The target was a DUF5753 domain-containing protein from Oomycota.

Target sequence: MVHYTLAGRVSSEEYAICDRLLDIMAAILPDCQITKLPSRTDRWPNDAAKLMRLYGFNLPTSSNLVISDVAIWTDTGRLLCSDVDTFSTFVGRNYGVQLDLTEAEVLLYIKANVDELRRQEQQAGDMAT

Starting nanobody, numbered sequentially along the chain: QVQLQESGGGLVQAGGSLTLSCAVSGLTFSRYAMGWFRQAPGKEREFVAAINSSGLIAYYTDSVKGRFTISRDNAKNTVFLQMNSLKPEDTAVYYCAARPSSRGSGLIREENVDYWGQGTQVTVSS

A model of the two together, with the target as the first chain:
Amino acid sequence: MVHYTLAGRVSSEEYAICDRLLDIMAAILPDCQITKLPSRTDRWPNDAAKLMRLYGFNLPTSSNLVISDVAIWTDTGRLLCSDVDTFSTFVGRNYGVQLDLTEAEVLLYIKANVDELRRQEQQAGDMAT
Amino acid sequence: QVQLQESGGGLVQAGGSLTLSCAVSGLTFSRYAMGWFRQAPGKEREFVAAINSSGLIAYYTDSVKGRFTISRDNAKNTVFLQMNSLKPEDTAVYYCAARPSSRGSGLIREENVDYWGQGTQVTVSS
Repeated sequence: MVHYTLAGRVSSEEYAICDRLLDIMAAILPDCQITKLPSRTDRWPNDAAKLMRLYGFNLPTSSNLVISDVAIWTDTGRLLCSDVDTFSTFVGRNYGVQLDLTEAEVLLYIKANVDELRRQEQQAGDMAT
Repeated sequence: QVQLQESGGGLVQAGGSLTLSCAVSGLTFSRYAMGWFRQAPGKEREFVAAINSSGLIAYYTDSVKGRFTISRDNAKNTVFLQMNSLKPEDTAVYYCAARPSSRGSGLIREENVDYWGQGTQVTVSS
């Protein structure tokens, strides 16, 4: 069983596309688990920094700020990729997956992911009060 | 010197098909997302399709999805646009575009394009 984790800036196109690719990959693989760790745009730099410290992997930075919108790693804590191009190559090479999108579809995926994160944060805030 | 050279344009009747090609030289093709834009007379240039550097993720404007297919051959440094079920509103000059993959997202925005082709005319008659 292999466990894949996707973390990223929830409103980004890269997160939405990687999220879609992961779902397709998981549907093909018999022993695959997916964890998704979306972050709000204002939280992502801090959340990414925590991930880099926790797992000891590096993400692209500029002026000490993470500039990638995603990180994908396995249960060994080893970074698999930090961008759509690298992840698509991995998925395509291993499973023959191809993805055709419209701008409207990407926006719908983004909206769905943002709405779900908002619901999760409201539930957490309600329990904290 | 970077060159993007489109070919395959022409006159075709509505419902017909054309294949556009863009031969690319002077850059490391596998490091670029490639795309097609089009400009109809009196209109702004608009996004049509893009393909990421691996060739595995393609993006389309809503009006062409299902009819147009973008592909690339990294061994030949060529990107293609297969256009089926052509409509008169597809009439435009079609431009090949290249954006570095290091610039991030999958979609190609006009302001992020580093190199443009000269354009090829596609005319779809009713």

Every structure and binding outcome here was predicted by computation, and nothing was measured.

The first mutant changed the binder's serine 101 to arginine and leucine 107 to tyrosine, both in CDR3, and predicted binding was essentially unchanged. Arg101 lay against target Asp85 without the hydrogen bond that serine had made. Tyr107 added a hydrogen bond to target Glu103 but gave up leucine's contact with target Glu13. These gains and losses may have cancelled, and the starting nanobody remained the working design.

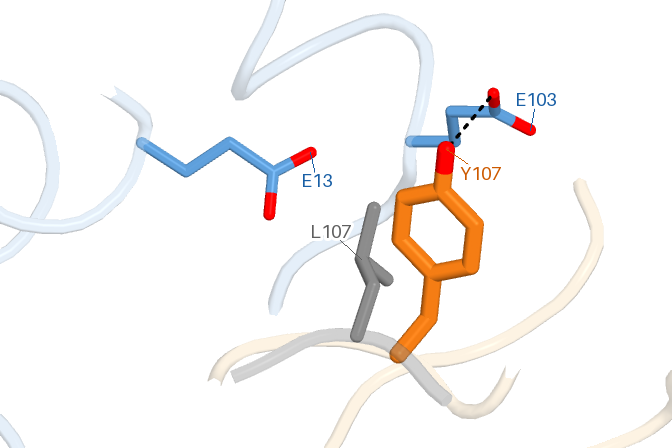
Leucine 107 to tyrosine is shown with the old side chain in gray, the new one in orange and target Glu13 and Glu103 in blue. In every panel, a dashed line is a polar contact in that particular model; the text goes by what most predictions agree on, which may be fewer bonds.

Swapping alanine 58 to isoleucine in CDR2 was computed to be unfavorable. The backbone of Ala58 had hydrogen-bonded to the backbones of Leu99 and Leu101 in a target strand, whereas the mutant could not be placed reliably. A side chain that branches close to the backbone may have been hard to fit beside this pairing.

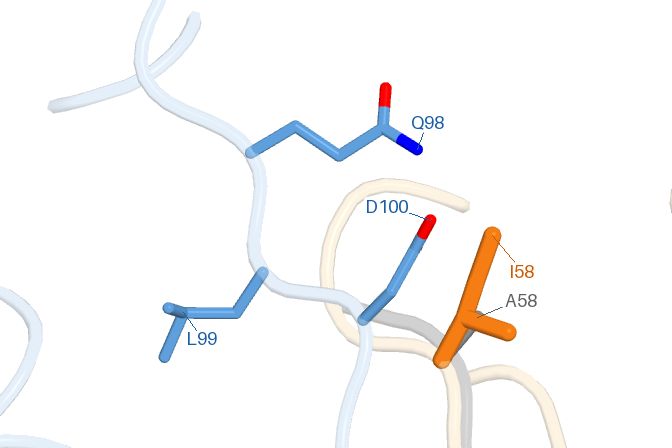
Alanine 58 to isoleucine is shown beside target Gln98, Leu99 and Asp100.

With serine 53 to glutamate and isoleucine 57 to leucine in CDR2, predicted binding was weaker. Ser53 had grazed target Asp85, and Glu53 found no stable partner. Leu57 kept isoleucine's contact with target Ser88 and also reached Ile17 and Leu99, but hydrogen bonds from binder Ser54 to target Ser88 and binder Ser101 to target Asp85 disappeared. Those losses may have outweighed the added packing, though neither swap could be blamed alone.

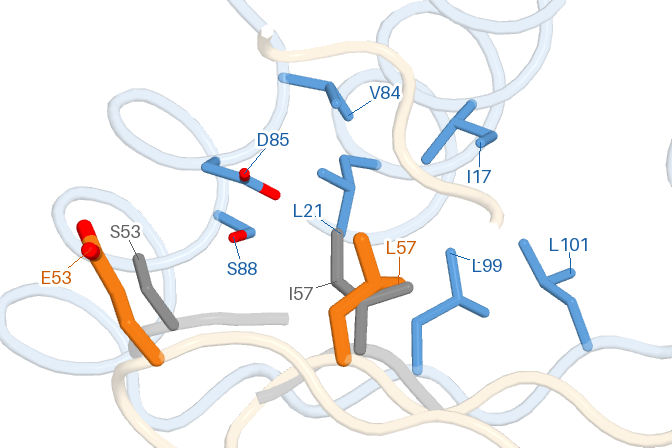
Serine 53 to glutamate and isoleucine 57 to leucine appear with target Ile17, Asp85, Ser88 and Leu99.

Changing alanine 58 to valine made the nanobody less likely to bind, by the model. Val58 preserved the backbone bonds to target Leu99 and Leu101 and added contact with Asp100, so the contacts did not explain the decline. Valine shares isoleucine's beta branch, which suggested that this shape suited the position poorly.

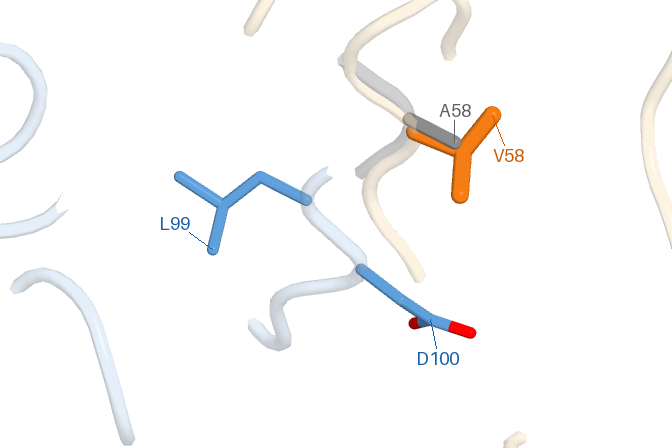
Alanine 58 to valine is shown with target Leu99 and Asp100.

Combining serine 53 to tyrosine with alanine 58 to valine was computed to be unfavorable. The light touch of Ser53 on target Asp85 and the strand pairing of Ala58 gave way to an uncertain binding geometry. Because valine alone had allowed a defined pose, the bulky tyrosine probably contributed to that uncertainty.

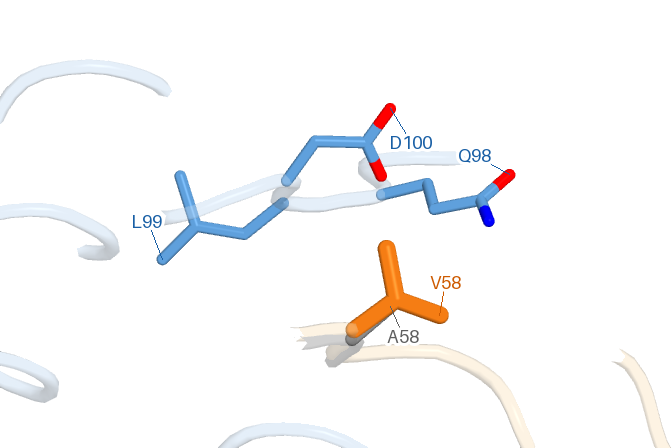
Alanine 58 to valine appears alongside target Gln98, Leu99 and Asp100.

For isoleucine 57 to asparagine with arginine 109 to lysine, predicted binding was much weaker. Ile57 had rested against target Ser88, and Arg109 in CDR3 had formed a salt bridge with target Glu13. The mutant had no dependable pose. Asparagine put a polar amide in place of a hydrocarbon, while lysine kept the charge but altered its reach and shape, so either could have been responsible.

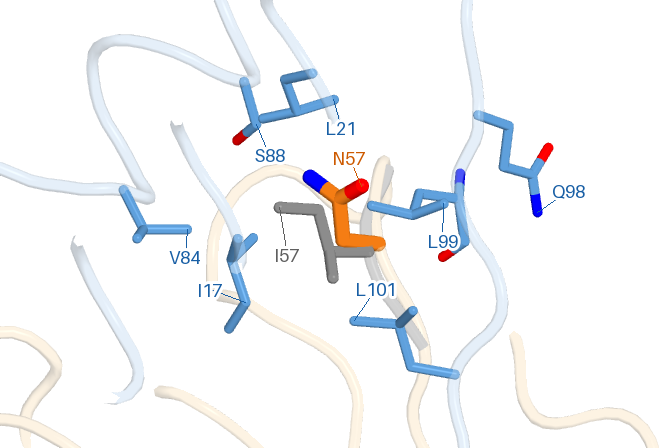
Isoleucine 57 to asparagine is overlaid on the working design's pose near target Ile17, Leu21, Ser88 and Leu99.

The CDR2 swaps asparagine 52 to leucine and serine 54 to glycine were computed to be about neutral. Hydrogen bonds from Asn52 to target Asp85 and Ser88, and from Ser54 to Ser88, were lost. Instead, Leu52 packed against target Val84 and Asp85, and Gly54 skimmed target Thr89. Binder Ile57 gained target Leu21, while binder Tyr59 lost target Ile17. New packing may have compensated for the missing bonds, and neither swap was kept.

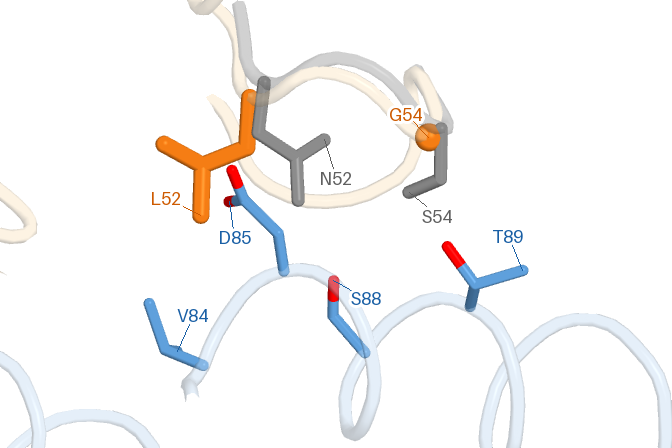
Asparagine 52 to leucine and serine 54 to glycine are shown with target Val84, Asp85, Ser88 and Thr89.

A mutant carrying serine 53 to lysine and isoleucine 57 to serine was far less likely to bind, by the model. The original residues had touched target Asp85 lightly and packed against Ser88, respectively, but the new complex was too uncertain to assign contacts. Loss of hydrophobic bulk at position 57 was a plausible cause, although the lysine's effect could not be separated.

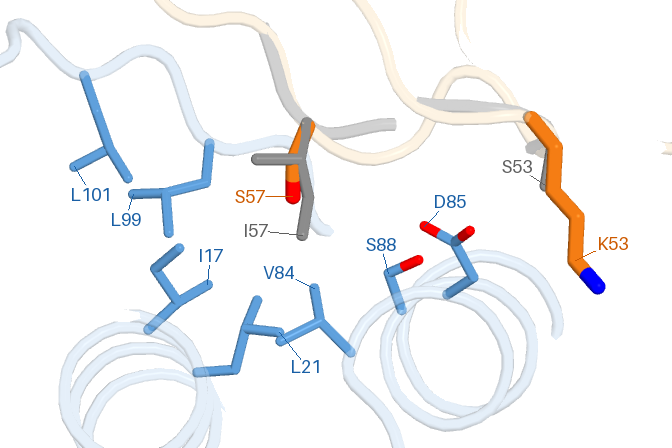
Serine 53 to lysine and isoleucine 57 to serine are overlaid on the working design's pose near target Leu21, Asp85, Ser88 and Leu99.

Swapping serine 54 to asparagine made predicted binding much stronger. Serine had hydrogen-bonded to target Ser88. Asn54 kept that partner and added bonds to Thr89 and the backbone of Asp85 on the same helix, while binder Ile57 gained contact with target Leu21. The longer side chain, whose amide both donates and accepts hydrogen bonds, apparently bridged sites that serine could not span. This mutant became the working design.

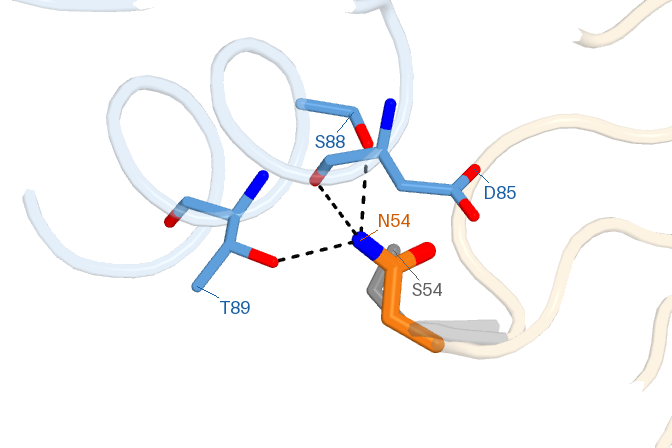
Serine 54 to asparagine is shown against target Asp85, Ser88 and Thr89.

Together, isoleucine 57 to methionine and serine 105 to aspartate were computed to be strongly unfavorable. Ile57 had nestled among target Leu21, Ser88 and Leu99, and Ser105 in CDR3 had hydrogen-bonded to target Glu14 and touched Val84. No reliable arrangement emerged for the mutant. Aspartate may have been repelled by Glu14, and flexible methionine may have fitted less snugly than isoleucine.

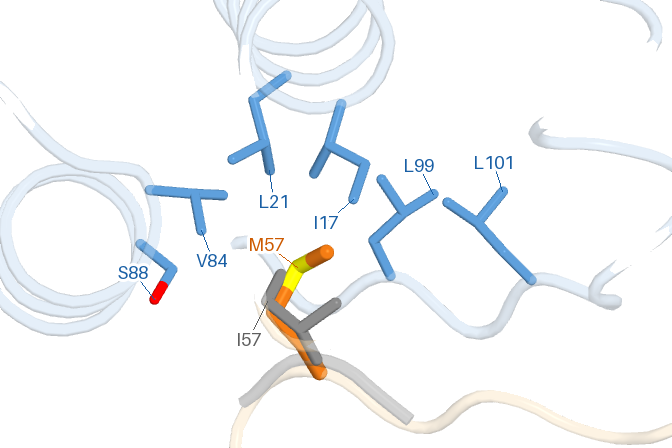
Isoleucine 57 to methionine appears among target Ile17, Leu21, Ser88 and Leu99.

Predicted binding weakened with leucine 56 to isoleucine and tyrosine 59 to alanine in CDR2. Ile56 retained contact with target Ser88 and the backbone bond to Leu99 but lost Gln98. Tyr59 had covered target Ile17 and Leu101, whereas alanine scarcely reached Leu101. Binder Ile57 and Ser105 also lost packing. Removing the ring from a hydrophobic patch seemed the likelier cause, although that swap was not tested alone.

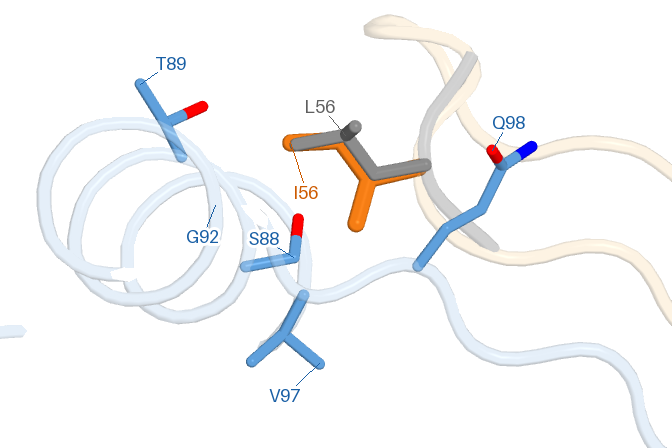
Leucine 56 to isoleucine is shown near target Ser88, Gly92 and Gln98.

Pairing serine 53 to aspartate with leucine 56 to isoleucine left the nanobody about as likely to bind, by the model. Ser53 had hydrogen-bonded to target Asp85 in the working design, and aspartate put a like charge there instead. Ile56 exchanged target Gln98 for Gly92. Binder Ile57 and Ser105 again lost packing, but a new hydrogen bond from Ser105 to target Glu13 may have offset some of the cost. The pair was not carried forward.

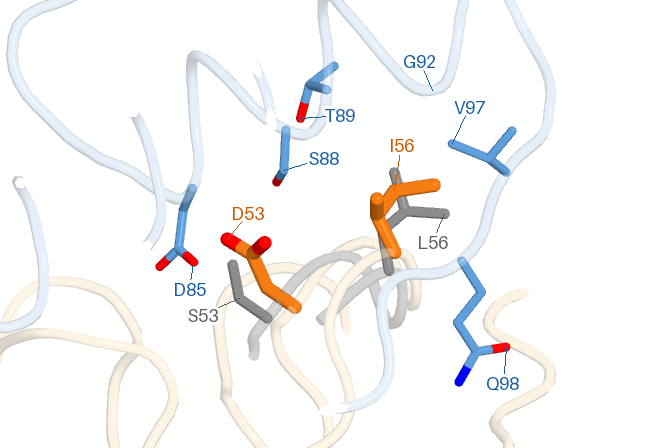
Serine 53 to aspartate and leucine 56 to isoleucine appear with target Asp85, Ser88, Gly92 and Gln98.

The swap of alanine 58 to lysine was computed to be favorable. Lys58 maintained the backbone pairing with target Leu99 and Leu101 and lay against Asp100. Valine had also touched Asp100, so the benefit more plausibly came from an unbranched chain carrying positive charge near that acid, although no salt bridge was seen. Binder Ser105 traded contact with target Val84 for a hydrogen bond to Glu13, and binder Leu107 lost target Glu103. Lys58 joined Asn54 in the working design.

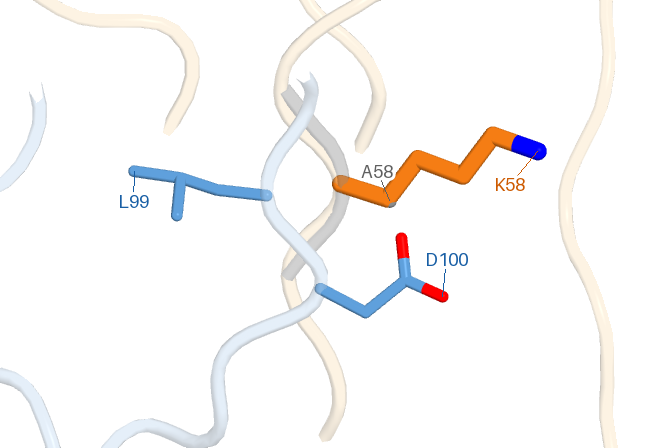
Alanine 58 to lysine is shown beside target Leu99 and Asp100.

Changing isoleucine 57 to tryptophan made predicted binding far weaker. Isoleucine had fitted among target Ile17, Leu21, Ser88 and Leu99, and the mutant could not be positioned with confidence. The large indole probably exceeded the available space, suggesting that size mattered here as well as hydrophobicity.

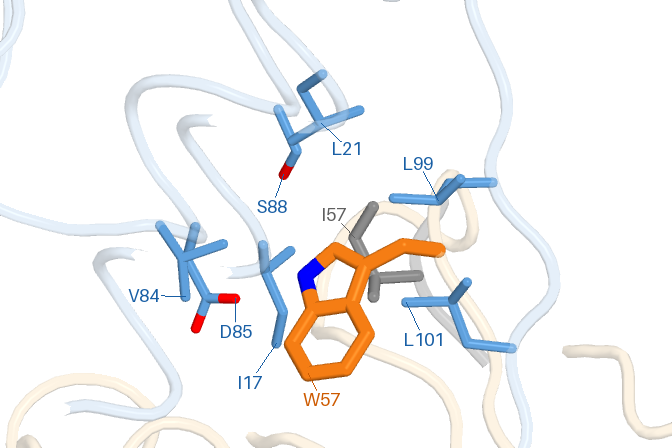
Isoleucine 57 to tryptophan appears among target Ile17, Leu21, Ser88 and Leu99.

With serine 53 to lysine and glycine 104 to arginine, the nanobody was less likely to bind, by the model. Lys53 touched target Asp85 without serine's hydrogen bond. In CDR3, Gly104 had only brushed target Glu14, whereas Arg104 formed a salt bridge with target Asp69 and bonded to the backbone of Ile67, but also approached target Arg9. Contact with target Val106 passed from binder Tyr59 to Leu107. Repulsion from Arg9 and the lost serine bond may have outweighed the gains.

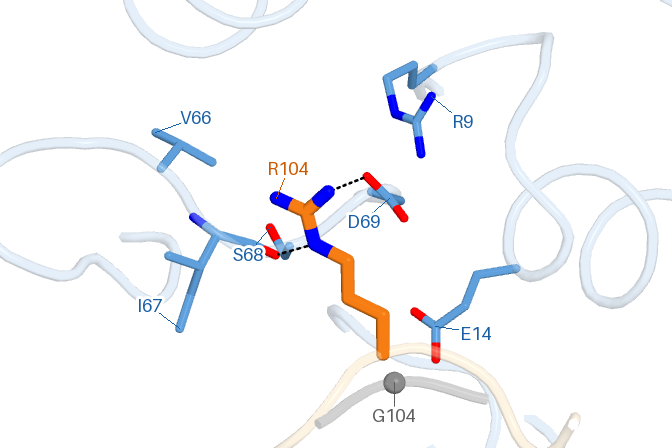
Glycine 104 to arginine is shown with target Arg9, Glu14, Ile67 and Asp69.

Leucine 56 to phenylalanine, made with glutamate 110 to leucine, gave stronger predicted binding. Leu56 had contacted target Ser88 and Gln98. The broader Phe56 ring lay along Ser88, Thr89, Gly92 and Arg93 of the target helix, with the backbone bond to Leu99 intact. Binder Lys65, Ser105 and Leu107 each lost an interaction, though Ser105 gained packing against target Glu13. Position 110 in CDR3 had no persistent contact before or after, making the ring the likelier explanation, but removing a negative charge could also have helped against this acidic surface. Both swaps entered the working design.

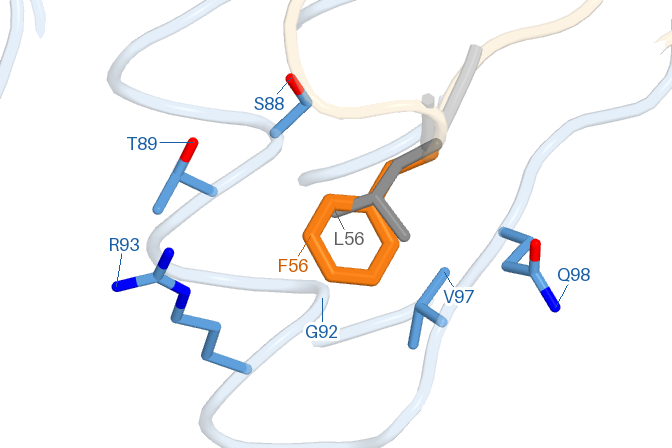
Leucine 56 to phenylalanine is shown along target Ser88, Thr89, Gly92 and Arg93.

Swapping tyrosine 59 to phenylalanine left predicted binding much the same. Both rings contacted target Ile17, Leu101 and Val106, which suggested that the hydroxyl contributed little. The working design kept tyrosine.

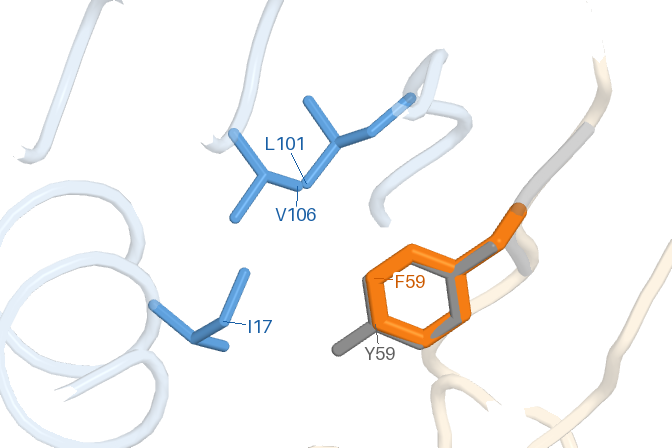
Tyrosine 59 to phenylalanine appears with target Ile17, Leu101 and Val106.

The best design overall carried serine 54 to asparagine, leucine 56 to phenylalanine, alanine 58 to lysine and glutamate 110 to leucine. Its interface was modelled with confidence, and its predicted binding was much stronger than that of the starting nanobody.

Final sequence: QVQLQESGGGLVQAGGSLTLSCAVSGLTFSRYAMGWFRQAPGKEREFVAAINSNGFIKYYTDSVKGRFTISRDNAKNTVFLQMNSLKPEDTAVYYCAARPSSRGSGLIRLENVDYWGQGTQVTVSS

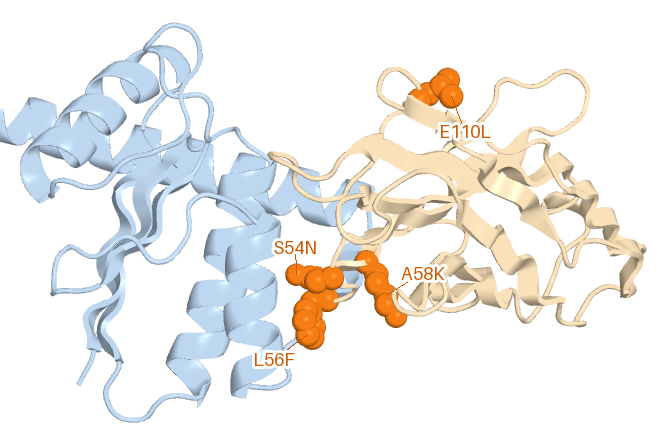
The whole final complex is shown with the target in pale blue, the binder in pale orange and the side chains that differ from the start as orange spheres.

Against this target, the predictions favored a binder whose backbone at positions 56, 58 and 60 paired with the target strand around Leu99 and Leu101. The preferred side chains were an amide at 54 to hydrogen-bond with the adjacent helix, an unbranched, positively charged lysine at 58 beside target Asp100 and, probably, an aromatic ring at 56. Isoleucine at 57 and either tyrosine or phenylalanine at 59 covered the hydrophobic patch. Around this core, binder Asn52, Ser53 and Ser101 hydrogen-bonded to target Asp85, while binder Lys65, Arg103 and Arg109 formed salt bridges with target Glu105, Asp83 and Glu13, respectively.

The predictions disfavored beta-branched residues at 58 and every mutant that replaced Ile57, although only tryptophan was tested alone there. Paired swaps argued more tentatively against removing the ring at 59, placing large residues at 53, or bringing like charges toward target Arg9 and Glu14.